# Minibinder design against a class F sortase

The target was a class F sortase from a Dehalococcoidia bacterium.

Target sequence: MSMRIPSLGVEAPIEPIGLVEGRNQLDVPEWNNIGWYHIYDKPGFGTSSLYSAHKDYWPNKKGPFYALTELQAGDQIVVVMDDGREYVYEVFFQRRYTREDIPMYDLIWPHKARNAELLRPDGEEWITLYTCGGDFVERTEGGPGYYLHRDVVIGRLVEKIPPPAVGTLEGGQR

Starting binder: MDYDEIPYEELLEYARRLDPEAIAHLISKKQGFSPEEIAAMSEEEARILAAFLVAEYDAKRNSR

All structures and effects on binding were computed rather than measured.

## Target Arg150 and the Tyr105–Arg114 surface

With F33Y, E45D, E56D and R61L in the sequence, predicted affinity fell below that of the starting design. Binder Tyr33 and Asp45 kept their predecessors' contacts, and Asp56 retained the salt bridge to target Arg150 while adding a hydrogen bond to Tyr130. Binder position 61 moved from target Pro144 to His54. These contacts did not readily explain the loss.

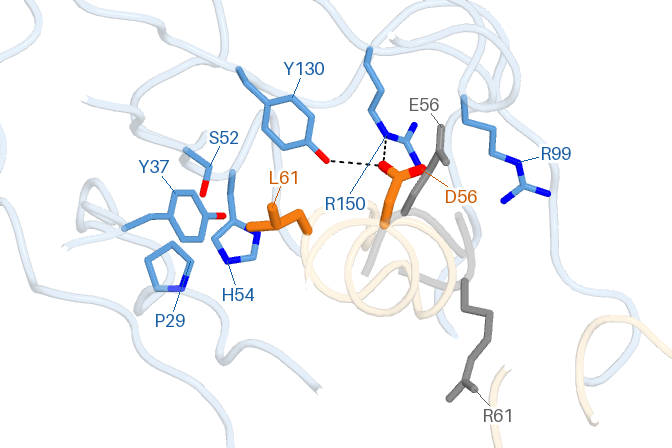
R61L and E56D near target His54, Tyr130 and Arg150, with the old binder laid onto the new pose, old side chains gray, new ones orange and target residues blue. The close-ups each come from a single predicted structure, whose polar contacts are dashed; the text follows the consensus of the predictions, so the two can differ.

Versus the starting design, the candidate with F33L and K60E was predicted to bind better, and both mutations were carried forward. Binder loop residue Leu33 lay against target Tyr105 and Arg114, as phenylalanine had, while its neighbor Gly32 gained a backbone hydrogen bond to that arginine. Binder Glu60 only grazed target Arg139. The smaller leucine may have let the loop settle, though its effect was not isolated.

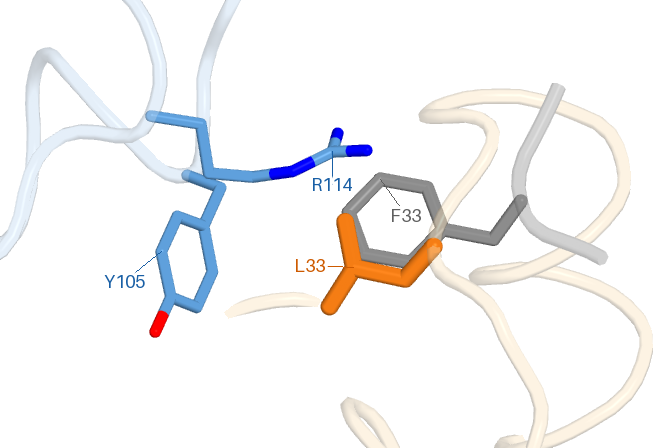
F33L beside target Tyr105 and Arg114.

M41E with E45H was expected to weaken binding. Binder Glu41 gained a salt bridge to target Lys112 but lost methionine's contact with Trp109, while binder His45 made a hydrogen bond to that lysine in place of a salt bridge. Moving the negative charge from helix 4 to the loop may have been a poor trade.

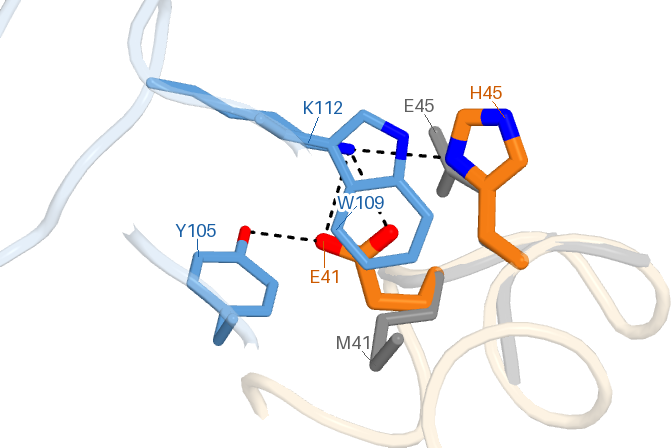
M41E and E45H with target Tyr105, Trp109 and Lys112.

## The hydrophobic patch around target Met104 and Tyr105

Once Q31W, I48Y, V54S and E60D were introduced, predicted affinity was far lower, and the binder could not be placed reliably. Previously, binder Gln31 in helix 2 had hydrogen-bonded to the backbone of target Ile102, Met104 and Tyr105, and binder Ile48 had nestled against target Ile39, Ile108 and Trp109. Bulky rings could have disrupted either site.

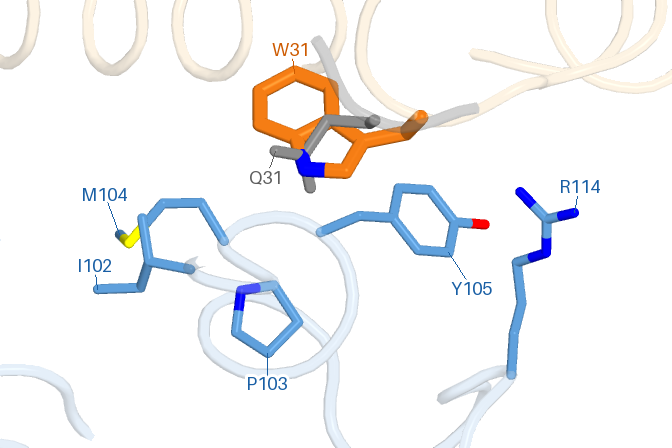
Q31W near target Ile102, Met104 and Tyr105.

Against the best design so far, Q31V with F52W bound far worse in the prediction, leaving the binding mode uncertain. Binder Phe52 had sat among target Leu26, Tyr37, Leu50, Met104 and Ile108. Tryptophan may have been too large for this hydrophobic pocket, and valine lacked glutamine's hydrogen-bonding amide.

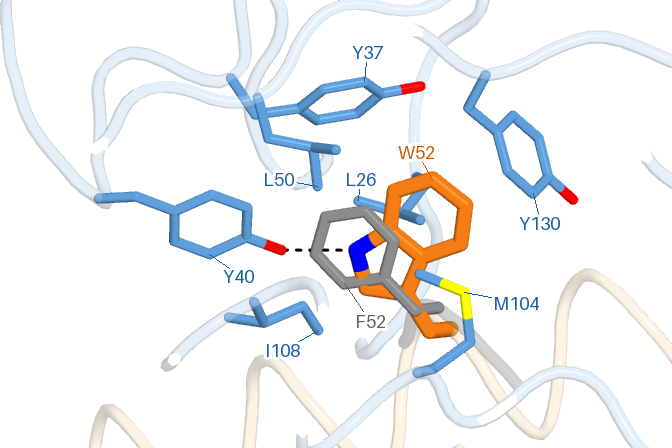
F52W among target Leu26, Tyr37, Leu50, Met104 and Ile108.

M41L plus L49V was expected to reduce binding. In binder helix 4, Leu49 had reached target Met104, Tyr105 and Trp109, whereas the shorter valine reached only Trp109. Binder Leu41 kept target Tyr105 but lost Trp109. Thinner coverage of this nonpolar surface was a plausible cause.

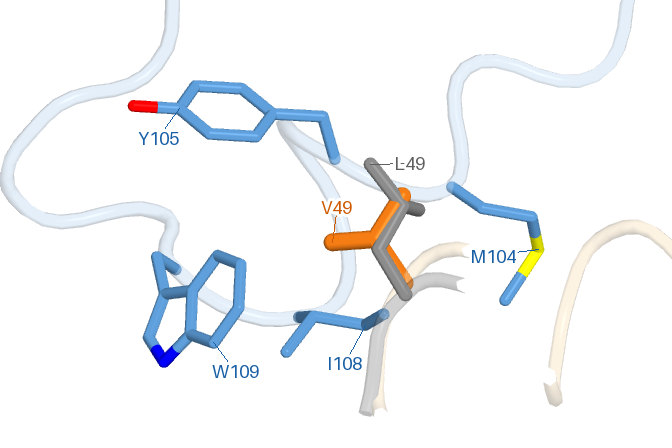
L49V facing target Met104, Tyr105 and Trp109.

With L33A and L53M in place, computed affinity dropped sharply. Binder Leu33 had rested on target Tyr105 and Arg114, and binder Leu53 on target Met104. Neither replacement held a consistent contact, so either loss could have contributed.

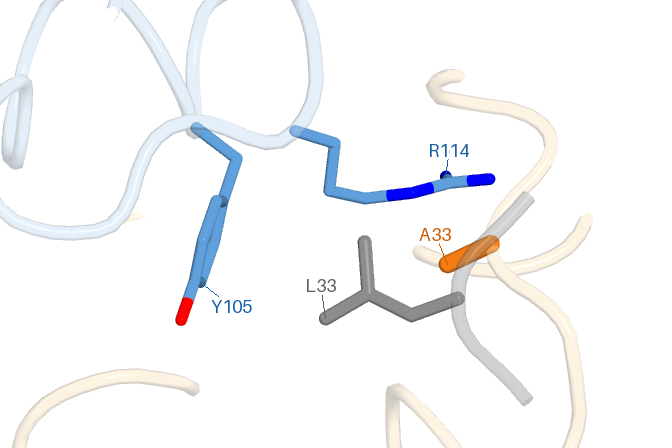
L33A near target Tyr105 and Arg114.

Compared with the best design so far, the G32A and L33E candidate was predicted to bind worse. Binder Glu33 formed a salt bridge with target Arg114 but no longer covered Tyr105, and binder positions 31 and 32 lost their backbone hydrogen bonds to that arginine. A charge pair apparently could not replace the fit of a flexible glycine beside a nonpolar leucine.

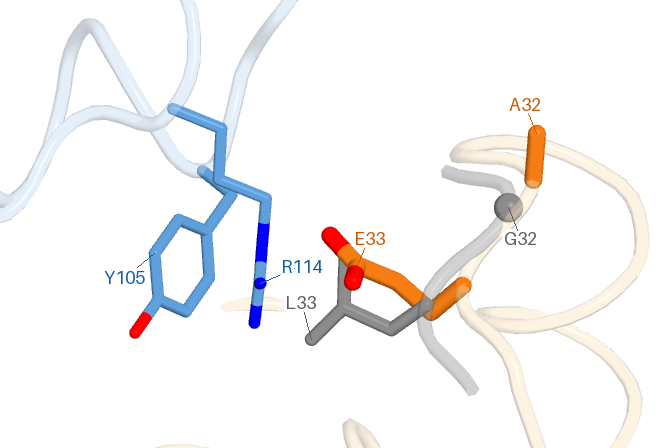
L33E and G32A beside target Tyr105 and Arg114.

Together, L33A, E37D, L49E and F52E were expected to weaken binding greatly, and no dependable complex emerged. Binder Leu49 and Phe52 had covered the hydrophobic surface around target Met104, where burying carboxylates would probably be costly. The other mutations shortened two binder side chains that had engaged target Arg114.

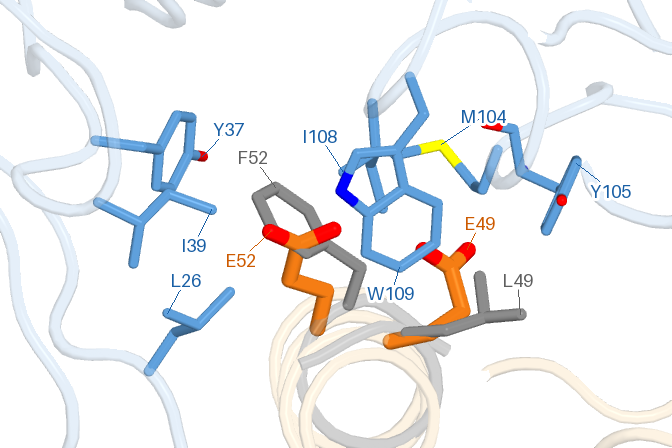
F52E and L49E, laid onto the earlier design's pose, near target Leu26, Tyr37, Met104 and Trp109.

## The target loops at Asn24 and Arg139, and the Ile102 backbone

After L18G and R61Q were added, predicted affinity rose, and this candidate became the best design so far. Binder Gly18 gave up most of leucine's contact with target Asn24, but binder Ala15 gained a backbone hydrogen bond to it, and binder Arg47 switched from hydrogen bonding to packing there. Binder Arg17 also no longer sat near target Arg23, perhaps easing repulsion. Binder Gln61 only brushed target Arg139.

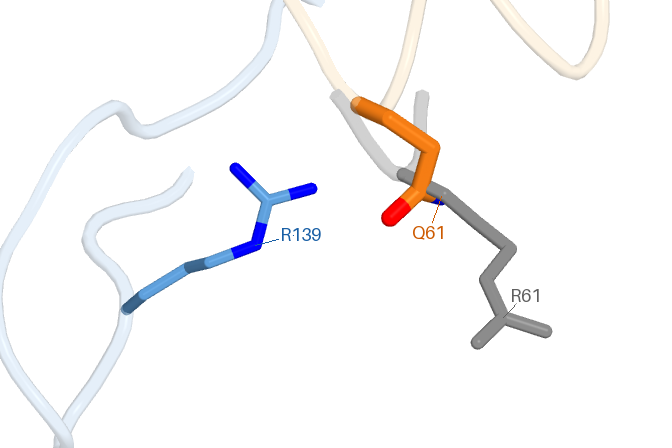
R61Q near target Arg139.

Versus that design, Q31M with Q61E was modelled as binding worse. Binder Met31 touched target Pro103 and Tyr105 but lost all of glutamine's hydrogen bonds, and the adjoining binder loop shed contacts too. Binder Glu61 gained a salt bridge to target Arg150 and contact with Tyr146, which made the missing amide at position 31 the likelier cause.

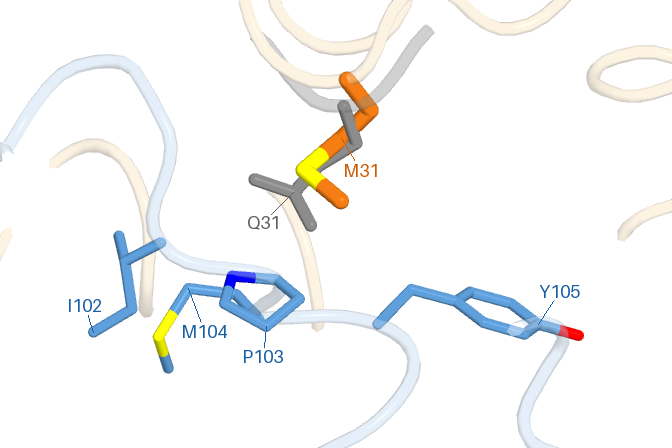
Q31M alongside target Ile102, Pro103, Met104 and Tyr105.

L33A with E60M was expected to weaken binding. In the best design so far, binder Glu60 now formed a salt bridge with target Arg99 and a backbone hydrogen bond to Arg139. Methionine lost both, keeping only contact with target Tyr146. Binder Ala33 again fell short of target Tyr105 and Arg114, so both mutations may have mattered.

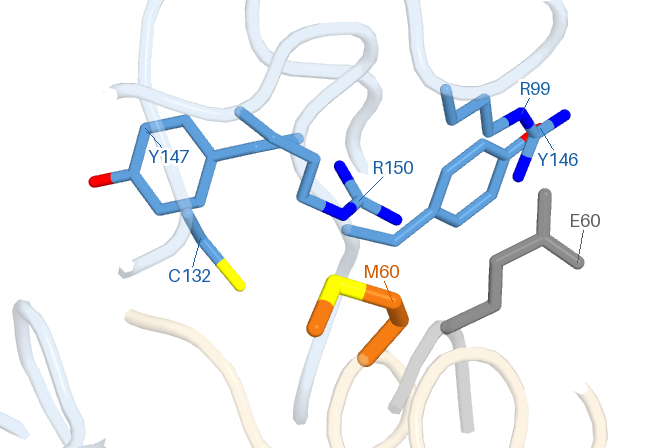
E60M near target Arg99 and Tyr146.

With D2N, L12V, R17Q and S63G in the sequence, computed affinity was higher, and all four were kept. Binder positions 2, 12 and 17 had no lasting target contact before or after, and position 63 still only skimmed the loop around target Gly145. The benefit may have been indirect: binder Arg16 gained packing and a hydrogen bond with target Gln25, and binder Arg47 a hydrogen bond to target Asn24.

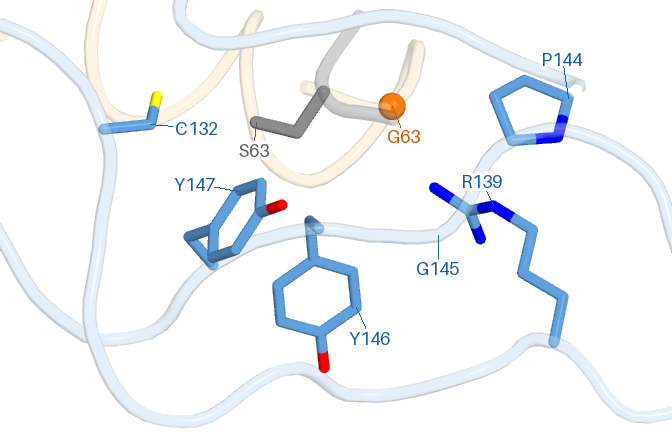
S63G near target Arg139, Pro144, Gly145 and Tyr146.

## Binder helix 4, from target Leu26 to Arg150

Relative to the best design so far, A51T with E56S was predicted to bind worse. Binder Thr51 kept alanine's contacts with target Asn24, Gln25 and Leu26 and added Leu19. Binder Ser56 replaced the salt bridge to target Arg150 with a hydrogen bond. Losing that charge pair may have hurt, although binder Gly32 also lost its bond to target Arg114.

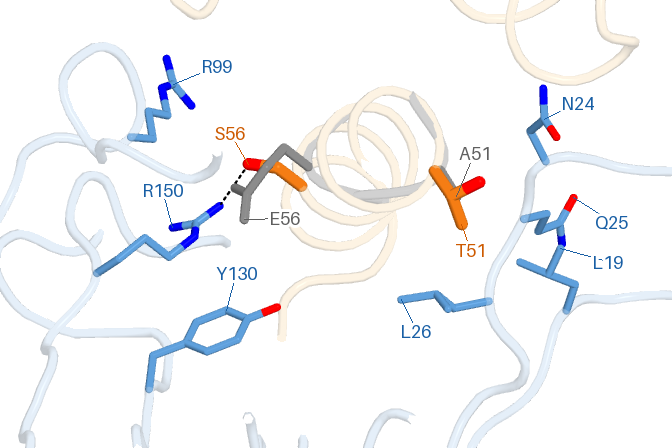
A51T and E56S with target Leu19, Asn24, Leu26 and Arg150.

R16N, Q31W, R47H and F52H were expected to weaken binding severely. Binder His52 hydrogen-bonded to target Tyr40 but lost phenylalanine's contacts with Ile39, Leu50 and Ile108, suggesting that a polar ring suited the pocket poorly. Of glutamine's hydrogen bonds, binder Trp31 kept only the one to target Ile102. Binder Asn16 lost target Gln25, and binder His47 held target Asn24 only through a backbone hydrogen bond.

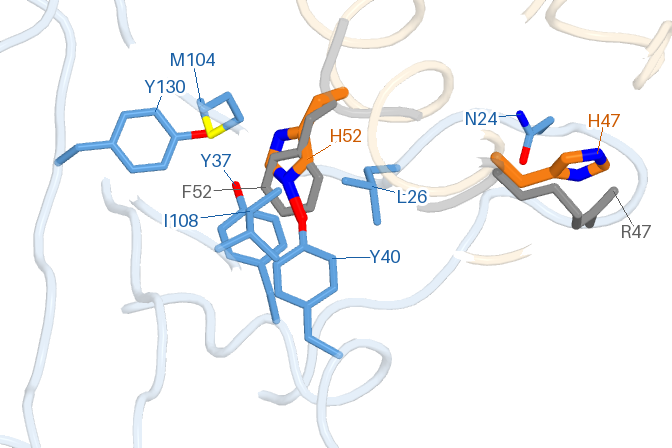
F52H and R47H with target Asn24, Leu26, Tyr40 and Met104.

Once M41Q and A59Y were introduced, predicted affinity was about unchanged, and neither was kept. Binder Gln41 stayed on target Tyr105 but lost Trp109, while binder Tyr59, like alanine, hardly reached target Tyr146. Methionine's contact with the tryptophan therefore seemed dispensable in this setting.

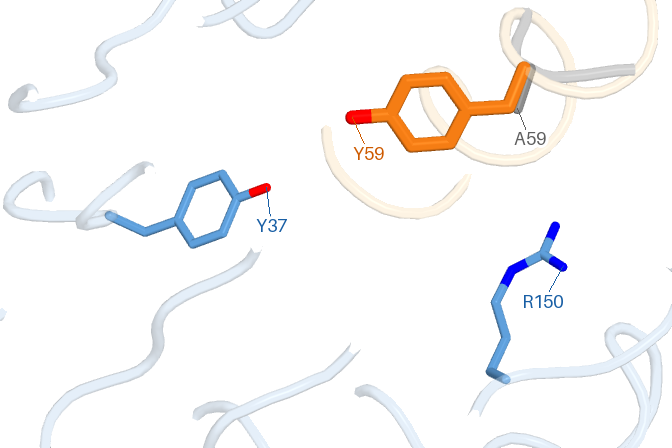
A59Y with target Tyr37 and Arg150.

## The whole interface

The best design overall carried D2N, L12V, R17Q, L18G, F33L, K60E, R61Q and S63G. It was predicted to bind far better than the start, with a confidently modelled interface.

Final binder: MNYDEIPYEELVEYARQGDPEAIAHLISKKQGLSPEEIAAMSEEEARILAAFLVAEYDAEQNGR

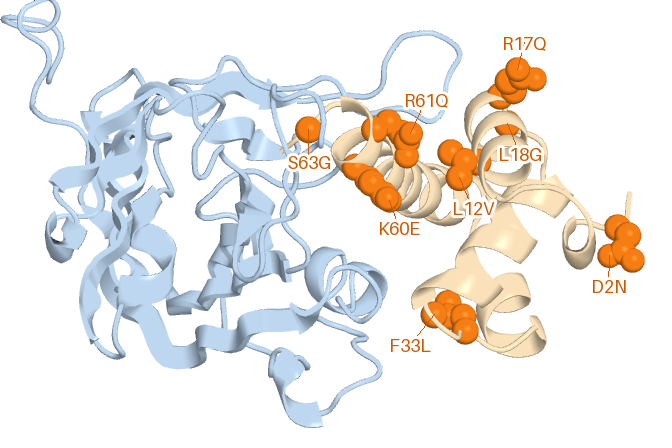
The final complex, with the target pale blue, the binder pale orange and side chains that differ from the start shown as orange spheres.

Every candidate combined mutations, so preferences at single positions remained inferences. The predictions favored a hydrophobic center, with binder Phe52 in the pocket lined by target Leu26, Tyr37 and Met104, and binder Ile48 and Leu49 against target Trp109 and its neighbors. Beside it, they favored the amide of binder Gln31 on the target backbone, followed by Gly32 and a medium-sized nonpolar Leu33 at target Tyr105 and Arg114.

Around the rim, the favored design paired binder Glu37, Glu45, Glu56 and Glu60 with target Arg114, Lys112, Arg150 and Arg99, respectively, and hydrogen-bonded binder Arg16 and Arg47 to the target's Asn24 loop. On the binder, the predictions argued against replacing Gln31, making Phe52 larger or polar, shortening or charging Leu33 or Leu49, and shortening Glu56, even when a new contact appeared in return.